# A nanobody against a Streptomyces SMI1/KNR4 family protein

The target, a Streptomyces SMI1/KNR4 family protein or one domain of it: MRRVISELMARRINEYLADPSGASAIPRIYPPASQQEISQLEATAGQLLDSYYREFLSVTDGMDGFYLSHCVLGCRNRSGGRGAGVLQFRDGTREDGTPADVGLPDDVMLFPVSVNRDVSQAIFMIDCPDVLPERIW

The starting nanobody: QVQLVESGGGLVQAGGSLRLSCAASGSTFSTYNMGWYRQAPGKQRDFLAVIYTGGRTRYADSVKGRFTISRDNAKNTAYLQMNSLKVEDTAVYYCAALDPRYYDKQYWGQGTQVTVSS

Backbone model:
Amino acid sequence: MRRVISELMARRINEYLADPSGASAIPRIYPPASQQEISQLEATAGQLLDSYYREFLSVTDGMDGFYLSHCVLGCRNRSGGRGAGVLQFRDGTREDGTPADVGLPDDVMLFPVSVNRDVSQAIFMIDCPDVLPERIW
Amino acid sequence: QVQLVESGGGLVQAGGSLRLSCAASGSTFSTYNMGWYRQAPGKQRDFLAVIYTGGRTRYADSVKGRFTISRDNAKNTAYLQMNSLKVEDTAVYYCAALDPRYYDKQYWGQGTQVTVSS
Repeated sequence: MRRVISELMARRINEYLADPSGASAIPRIYPPASQQEISQLEATAGQLLDSYYREFLSVTDGMDGFYLSHCVLGCRNRSGGRGAGVLQFRDGTREDGTPADVGLPDDVMLFPVSVNRDVSQAIFMIDCPDVLPERIW
Repeated sequence: QVQLVESGGGLVQAGGSLRLSCAASGSTFSTYNMGWYRQAPGKQRDFLAVIYTGGRTRYADSVKGRFTISRDNAKNTAYLQMNSLKVEDTAVYYCAALDPRYYDKQYWGQGTQVTVSS
């Protein structure tokens, strides 16, 4: 995981340096989450965290500017801003019946792991291998 | 509103077995995912297992193969069968009712102490 993140950072730095317009941005990384912080996040999620997401958090506790306008949510960046606002977006998505419309079961727990700048898109971690083998939605 | 009461904790020797129960009251039990967690002194509360309303189960790696979660909707009760207990399993064990429709509404029991002696 550390190597993958380092390679990503190197590519994004090179893109930044090659762009005279200044529109490219270098992602912001953070000090790693402790195993205690990750375990507390897992309790809040109401499901096992994905093993790659745990490994990611052990290298960097989230990331700003990960993909387009998305950030990756960590342990420490969920209490304010778009990290808090994503919970309202999730509740609206649940109330609209969107998970059922795409075949997810009624008992799926939607845990936000990524959100865009204006809180109009999110990526959720799920645990429904019989319906969808991926851990993200 | 749901109220949860854990029972079945106590003192057990290493290698022994114990069965925890979580009795629910005050709401429709069958609509909740049910989870078991534990907390050792000075540590955060750790996820152990979940049983979904459809009956599917998931386990933390630390307990997989030793612990079994189950539910009986007719009795409004969830269970945790703990086998091959180790001294490091010593903790307060909590059950939780997890509402997938309103996930901010997590209901917790008071906890039951499990102590594993060598």

Residues are numbered sequentially along each chain, without an antibody numbering scheme. All structures and binding outcomes here are computational estimates, and none has been measured.

The site combines helices and loops. The nanobody's framework residues Y37, Q44 and F47 rest against the target's stretch from Q36 to L48. CDR1 and CDR2, the first two binding loops, face the target's acidic D107 and D127, while CDR3 reaches the target helix carrying R90 and R94. Each mutant is built on the best design so far and compared with it.

## CDR2 beside the target's D127

The first mutant changes R to G at position 56, and predicted affinity decreases. In the starting design, the binder's R56 hydrogen-bonds to the backbone of target D127. Glycine has no side chain to reach that far and also makes a loop more flexible. The mutant cannot be placed reliably on the target, so its new contacts are unknown.

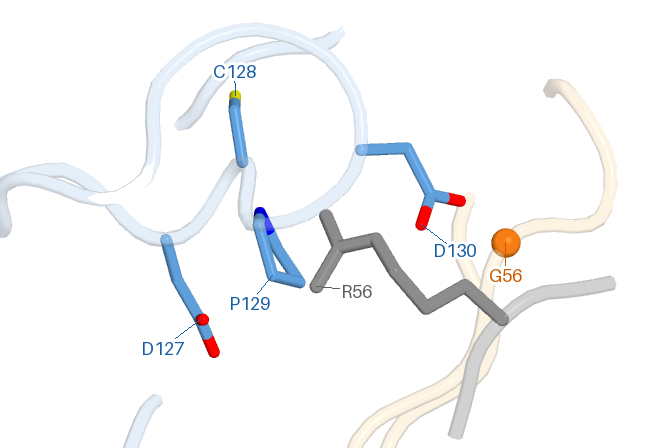
R to G at position 56 near target D127, C128, P129 and D130, with the old side chain gray, the new one orange and target residues blue. These views use one predicted model apiece and draw its polar contacts as dashes; only those that persist from model to model count as bonds in the text.

With R to K at position 56, predicted affinity also decreases, and the binding pose is uncertain. Lysine keeps the positive charge but replaces arginine's flat guanidinium group with a compact amine. Charge alone therefore seems insufficient here; the shape and hydrogen-bonding geometry of the tip may matter.

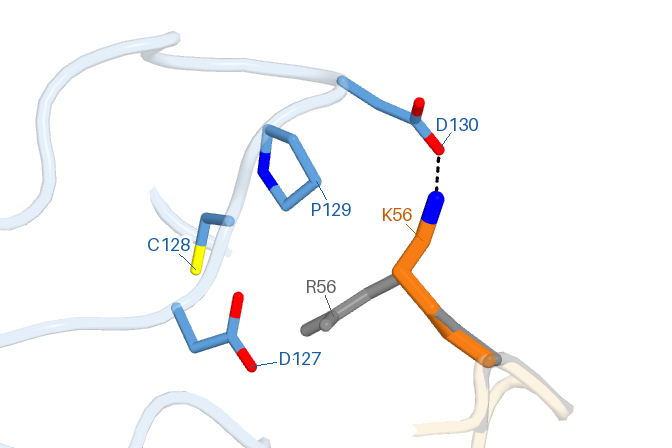
R to K at position 56, beside target residues D127 to D130.

Pairing R to S at position 56 with D to Y at position 99 lowers predicted affinity and gives no dependable complex. Serine is probably too short to replace arginine's bond to target D127. The binder's D99 only grazes target M109, but its replacement could still contribute. The starting design remains the best design so far.

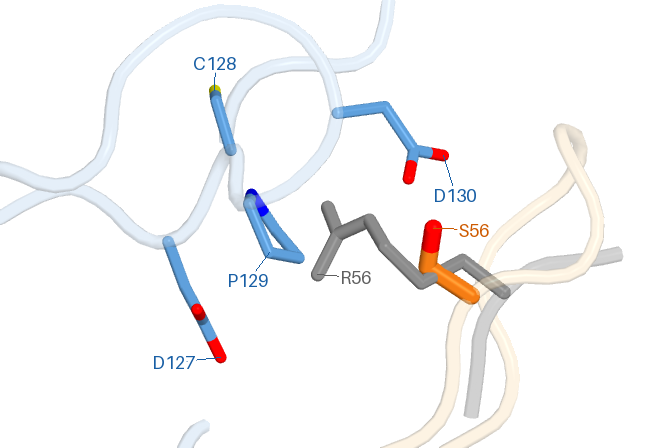
R to S at position 56, with target D127, C128, P129 and D130.

## The target's arginines and acidic loops

Changing Y to E at position 103, in CDR3, increases predicted affinity. The tyrosine lies against target L87 and R90. The glutamate forms salt bridges with target R90 and R94, hydrogen-bonds to the backbone of target L110, and fits against target R90, M109 and L110. A carboxylate complements both the arginines and a backbone amide, which likely explains the gain. This mutant becomes the best design so far.

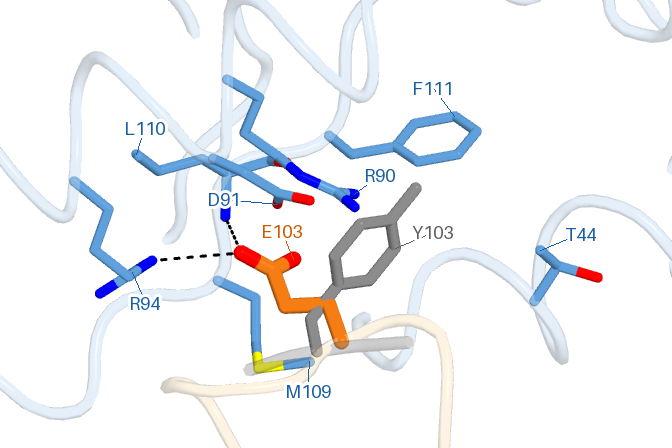
Y to E at position 103, among target R90, D91, R94, M109 and L110.

The next mutant combines Y to E at position 52 with R to G at position 101, and predicted affinity falls sharply. The binder's Y52 lies against target D107 and D127 and hydrogen-bonds to the latter, whereas its R101 only brushes target R94. No reliable pose emerges. Repulsion between glutamate and the aspartates is a plausible cause, though the glycine may share responsibility.

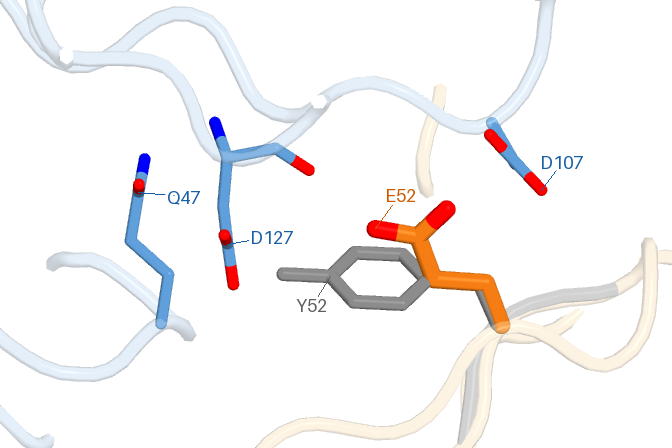
Y to E at position 52, laid onto the earlier design's pose near target Q47, D107 and D127.

On its own, R to S at position 56 causes a large decrease in predicted affinity. In the design carrying E103, the binder's R56 forms a salt bridge with target D107 and touches target C128, besides bonding to the backbone of target D127. Serine presumably cannot span that distance, and the mutant's placement is unresolved.

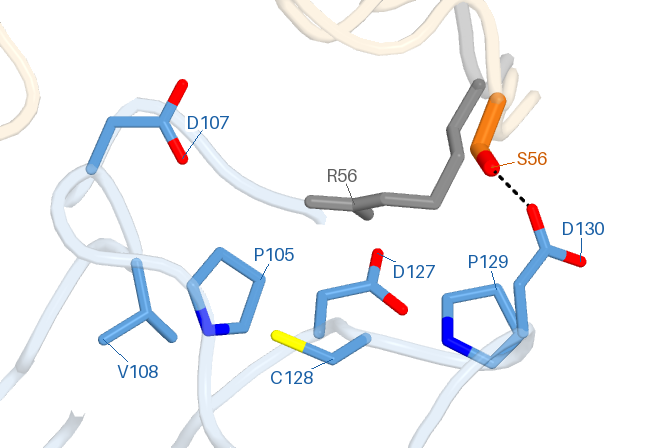
R to S at position 56, between target D107 and the loop from D127 to D130.

Substituting N to Y at position 33, in CDR1, greatly decreases predicted affinity. The asparagine hydrogen-bonds to the backbone of target D107. With tyrosine there is no trustworthy structure to inspect, but a long, rigid ring is unlikely to put its hydroxyl where the small amide sits.

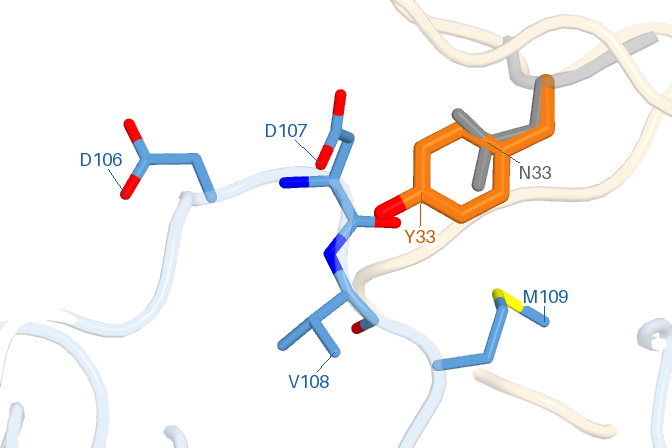
N to Y at position 33, overlaid on the earlier design's pose beside target D106, D107, V108 and M109.

## Across the three binding loops

One mutant carries Y to N at position 52, R to A at position 58 and L to E at position 98. Its predicted affinity is far lower, and its pose is uncertain. The substitutions remove the ring against target D107 and D127, the arginine that touches target L48 and forms a salt bridge with target D127, and the leucine against target G46. Any of these losses could matter.

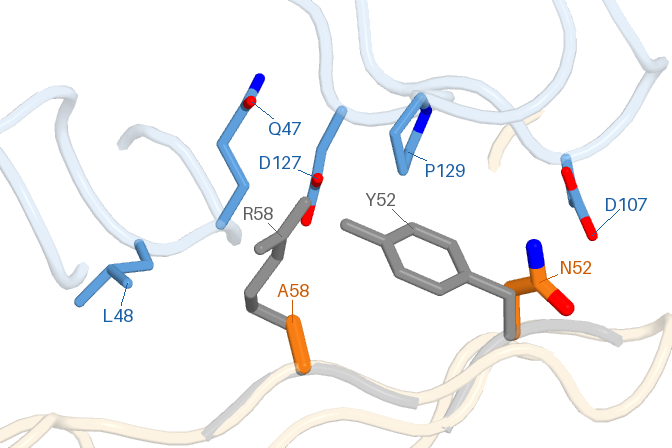
R to A at position 58 and Y to N at position 52, laid onto the earlier pose near target L48, D107 and D127.

Predicted affinity drops steeply when N to H at position 33, R to E at position 56 and P to L at position 100 come together. No convincing complex results. Histidine alters the group bonded to target D107, and glutamate reverses a charge facing that same aspartate. The binder's P100 rests against target D107 and M109, with its backbone hydrogen-bonded to target R94, so leucine may also disturb a useful loop shape.

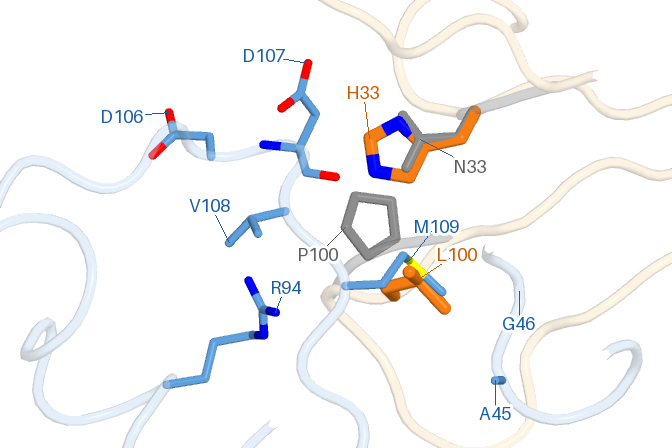
P to L at position 100 and N to H at position 33, overlaid on the earlier pose by target R94, D107 and M109.

For N to S at position 33 with L to M at position 98, the decrease in predicted affinity is large, and the binder finds no dependable position. Serine may fall short of the backbone of target D107, while methionine may fit differently against target G46. The two effects cannot be separated, but even modest chemical changes can evidently unsettle this model.

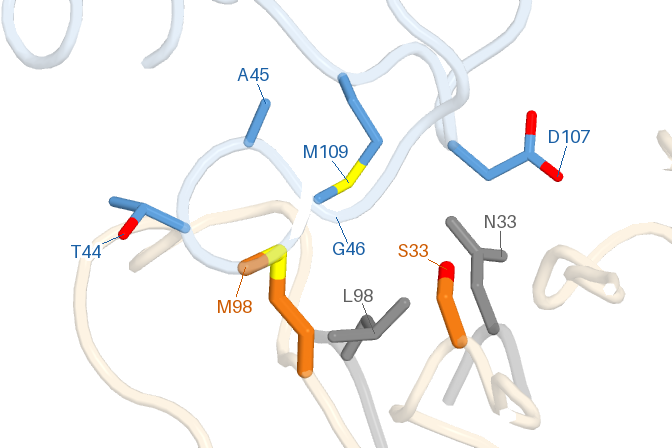
L to M at position 98 and N to S at position 33, near target G46, D107 and M109.

Combining R to S at position 56, E to F at position 103 and Q to G at position 106 strongly decreases predicted affinity, leaving the pose undetermined. Phenylalanine cannot form salt bridges with target R90 and R94, and glycine removes the side chain that bonds to the backbone of target A43 and T44. Since the serine is damaging alone, this says little about the other two.

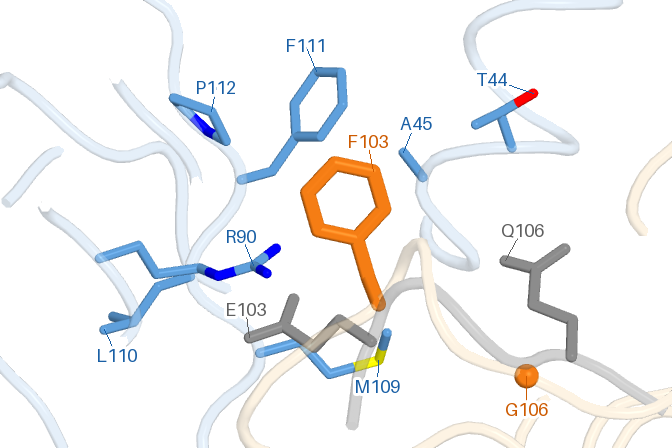
E to F at position 103 and Q to G at position 106, beside target T44, R90, M109 and L110.

A mutant with Y to R at position 52 and E to F at position 103 shows a large decrease in predicted affinity, with no credible pose. Arginine might seem suited to target D107 and D127, but it gives up the tyrosine's fit against them. Meanwhile, position 103 loses its charge pairing, so neither substitution can be singled out. The best design so far still differs from the start only by E103.

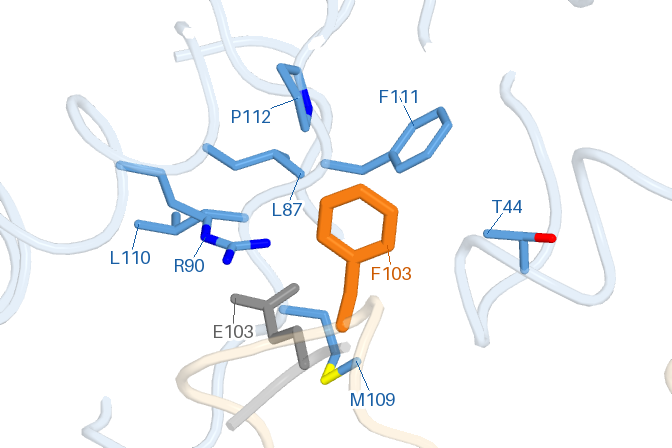
E to F at position 103, with target L87, R90, M109 and L110.

## Around the target's D107, D130 and R90

With G to R at position 54 and Y to L at position 59, predicted affinity increases. The glycine contributes a backbone hydrogen bond to target D107. Arginine keeps it, adds salt bridges with target D107 and D130, and lies against target P105 and D107. The binder's R56 trades its salt bridge with target D107 for one with target D127. Position 59 only skims target L48 either way, so R54 is the likelier cause, although it is not tested alone. Both substitutions enter the best design so far.

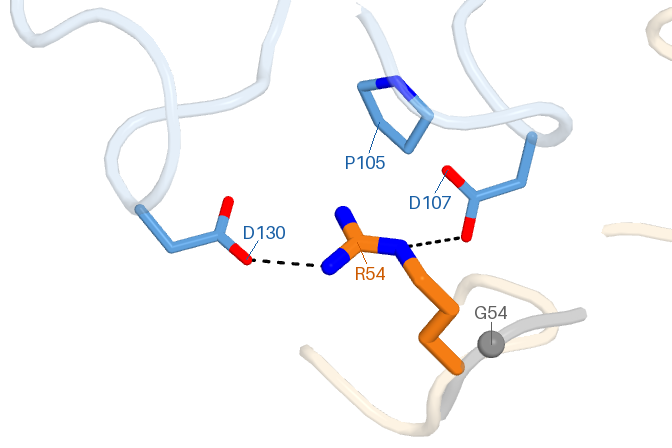
G to R at position 54, beside target P105, D107 and D130.

Together, R to G at position 56, L to M at position 98 and D to E at position 104 greatly reduce predicted affinity. Methionine keeps the contact with target G46, and glutamate keeps the salt bridge with target R90. Glycine, however, loses the bonds to target D127 and scarcely reaches target P129. The binder's N33 and Y52 also lose contacts with target D107. Position 56 is the leading suspect, consistent with the earlier glycine mutant.

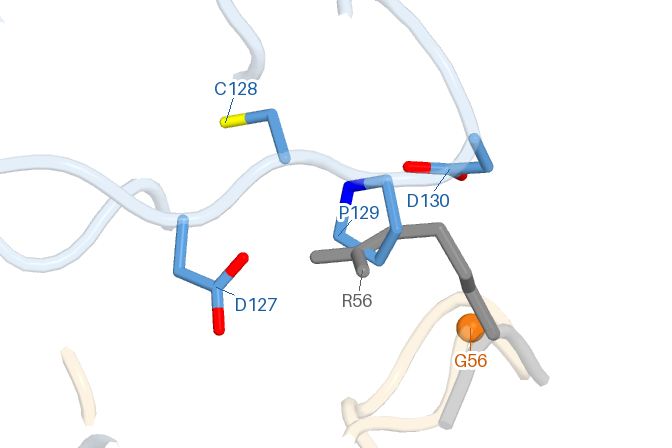
R to G at position 56, facing target residues D127 to D130.

Predicted affinity decreases steeply with P to K at position 100, E to F at position 103 and D to E at position 104. The complex cannot be modelled reliably. Lysine replaces the proline nestled against target D107 and M109 and may bring a positive charge near target R94. Phenylalanine removes the carboxylate bonded to target R94 and L110. Either seems more disruptive than lengthening the acid paired with target R90.

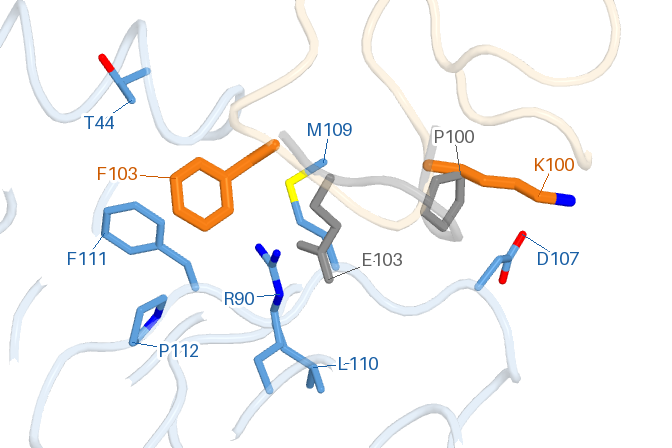
E to F at position 103 and P to K at position 100, near target R90, D107, M109 and L110.

## CDR2 along the target's L48 and P129

The next mutant has R to Y at position 56, R to N at position 58 and Y to H at position 102. Predicted affinity increases. Like the arginine before it, the binder's Y56 lies against target D127 and P129, and it hydrogen-bonds to target D127. The binder's N58 also bonds to that aspartate and keeps the contact with target L48, while removing a positive charge near target R135. Position 102 makes no persistent contact before or after.

Salt bridges from positions 56, 58 and 104 disappear, but the binder's R54 gains a bond to the backbone of target D127 and closer contact with target C128 and D130. Well-placed neutral groups can apparently replace charged ones here. No single substitution can take the credit, and all three join the best design so far.

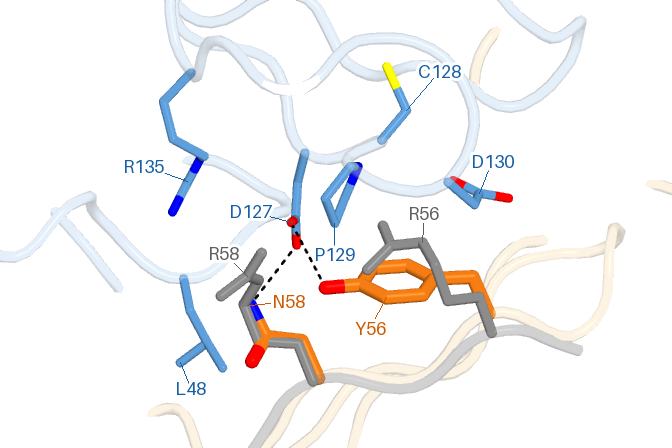
R to Y at position 56 and R to N at position 58, with target L48, D127, P129 and R135.

Introducing Y to L at position 56, N to I at position 58 and R to G at position 101 lowers predicted affinity substantially. Leucine touches target P129 and D130, and isoleucine touches target D127, but neither side chain can hydrogen-bond. The binder's Y52 loses its bond to target D127 too, while position 101 stays marginal. Surrounding the aspartate with nonpolar groups is probably costly.

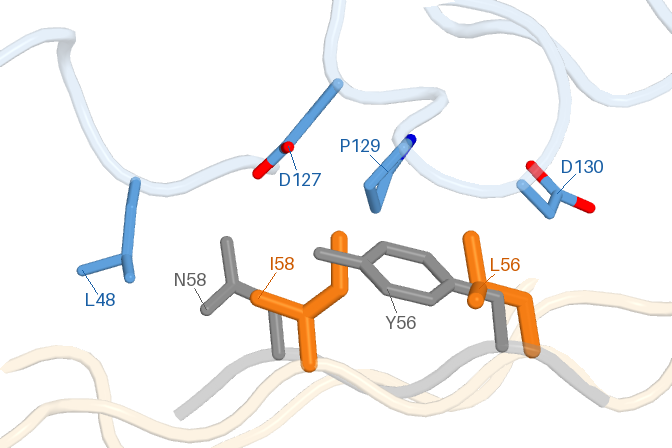
Y to L at position 56 and N to I at position 58, near target L48, D127, P129 and D130.

With Y to L at position 56 and L to D at position 59, predicted affinity falls a long way. Leucine keeps contact with target P129 but loses target D127, and the binder's R54 lets go of target D127 and C128. Position 59 still only grazes target L48. The leucine at 56 is the more visible problem, though the added acid may contribute.

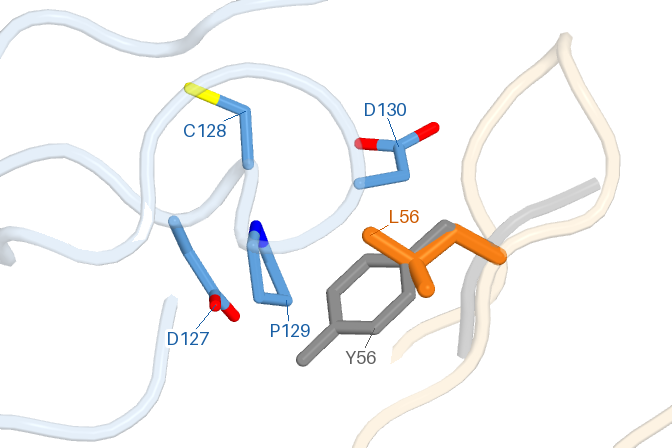
Y to L at position 56, alongside target D127, C128, P129 and D130.

## The whole interface

The best design overall carries R54, Y56, N58, L59, H102 and E103. Its predicted affinity is far higher than the starting nanobody's, and its interface is modelled with confidence.

Its sequence is: QVQLVESGGGLVQAGGSLRLSCAASGSTFSTYNMGWYRQAPGKQRDFLAVIYTRGYTNLADSVKGRFTISRDNAKNTAYLQMNSLKVEDTAVYYCAALDPRHEDKQYWGQGTQVTVSS

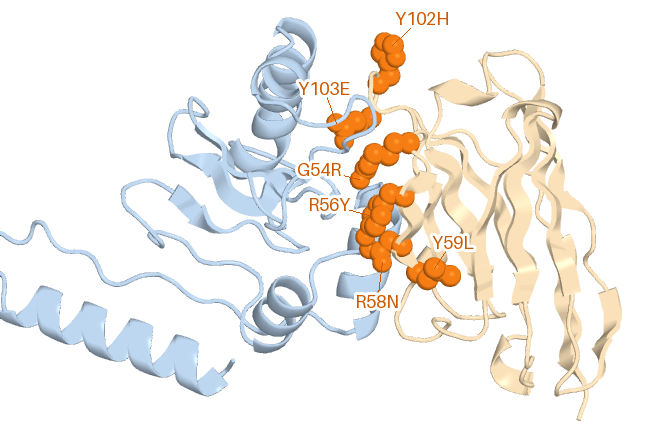
The final complex, with the target pale blue, the binder pale orange and the side chains that differ from the start as orange spheres.

The predictions favor complementary charges at two places: glutamate at binder position 103, facing target R90 and R94, and arginine at binder position 54, reaching target D107 and D130. Only the glutamate's benefit is isolated. Around target D127, they favor hydrogen-bonding side chains that also fit closely, namely the binder's Y52, Y56 and N58. Position 56 appears to need a large side chain with a flat, polar end, as in tyrosine or arginine.

The binder's N33 and P100 are worth keeping beside target D107, as is its L98 against target G46, though the last two are only changed in combinations. The binder's T53 and framework residues Y37, Q44 and F47 also make contacts, but are never varied.

The predictions argue against glycine, serine or lysine at binder position 56, and tyrosine at 33. Less certainly, they disfavor acids facing the target's aspartates, purely nonpolar side chains beside target D127, and an aromatic ring in place of the binder's E103.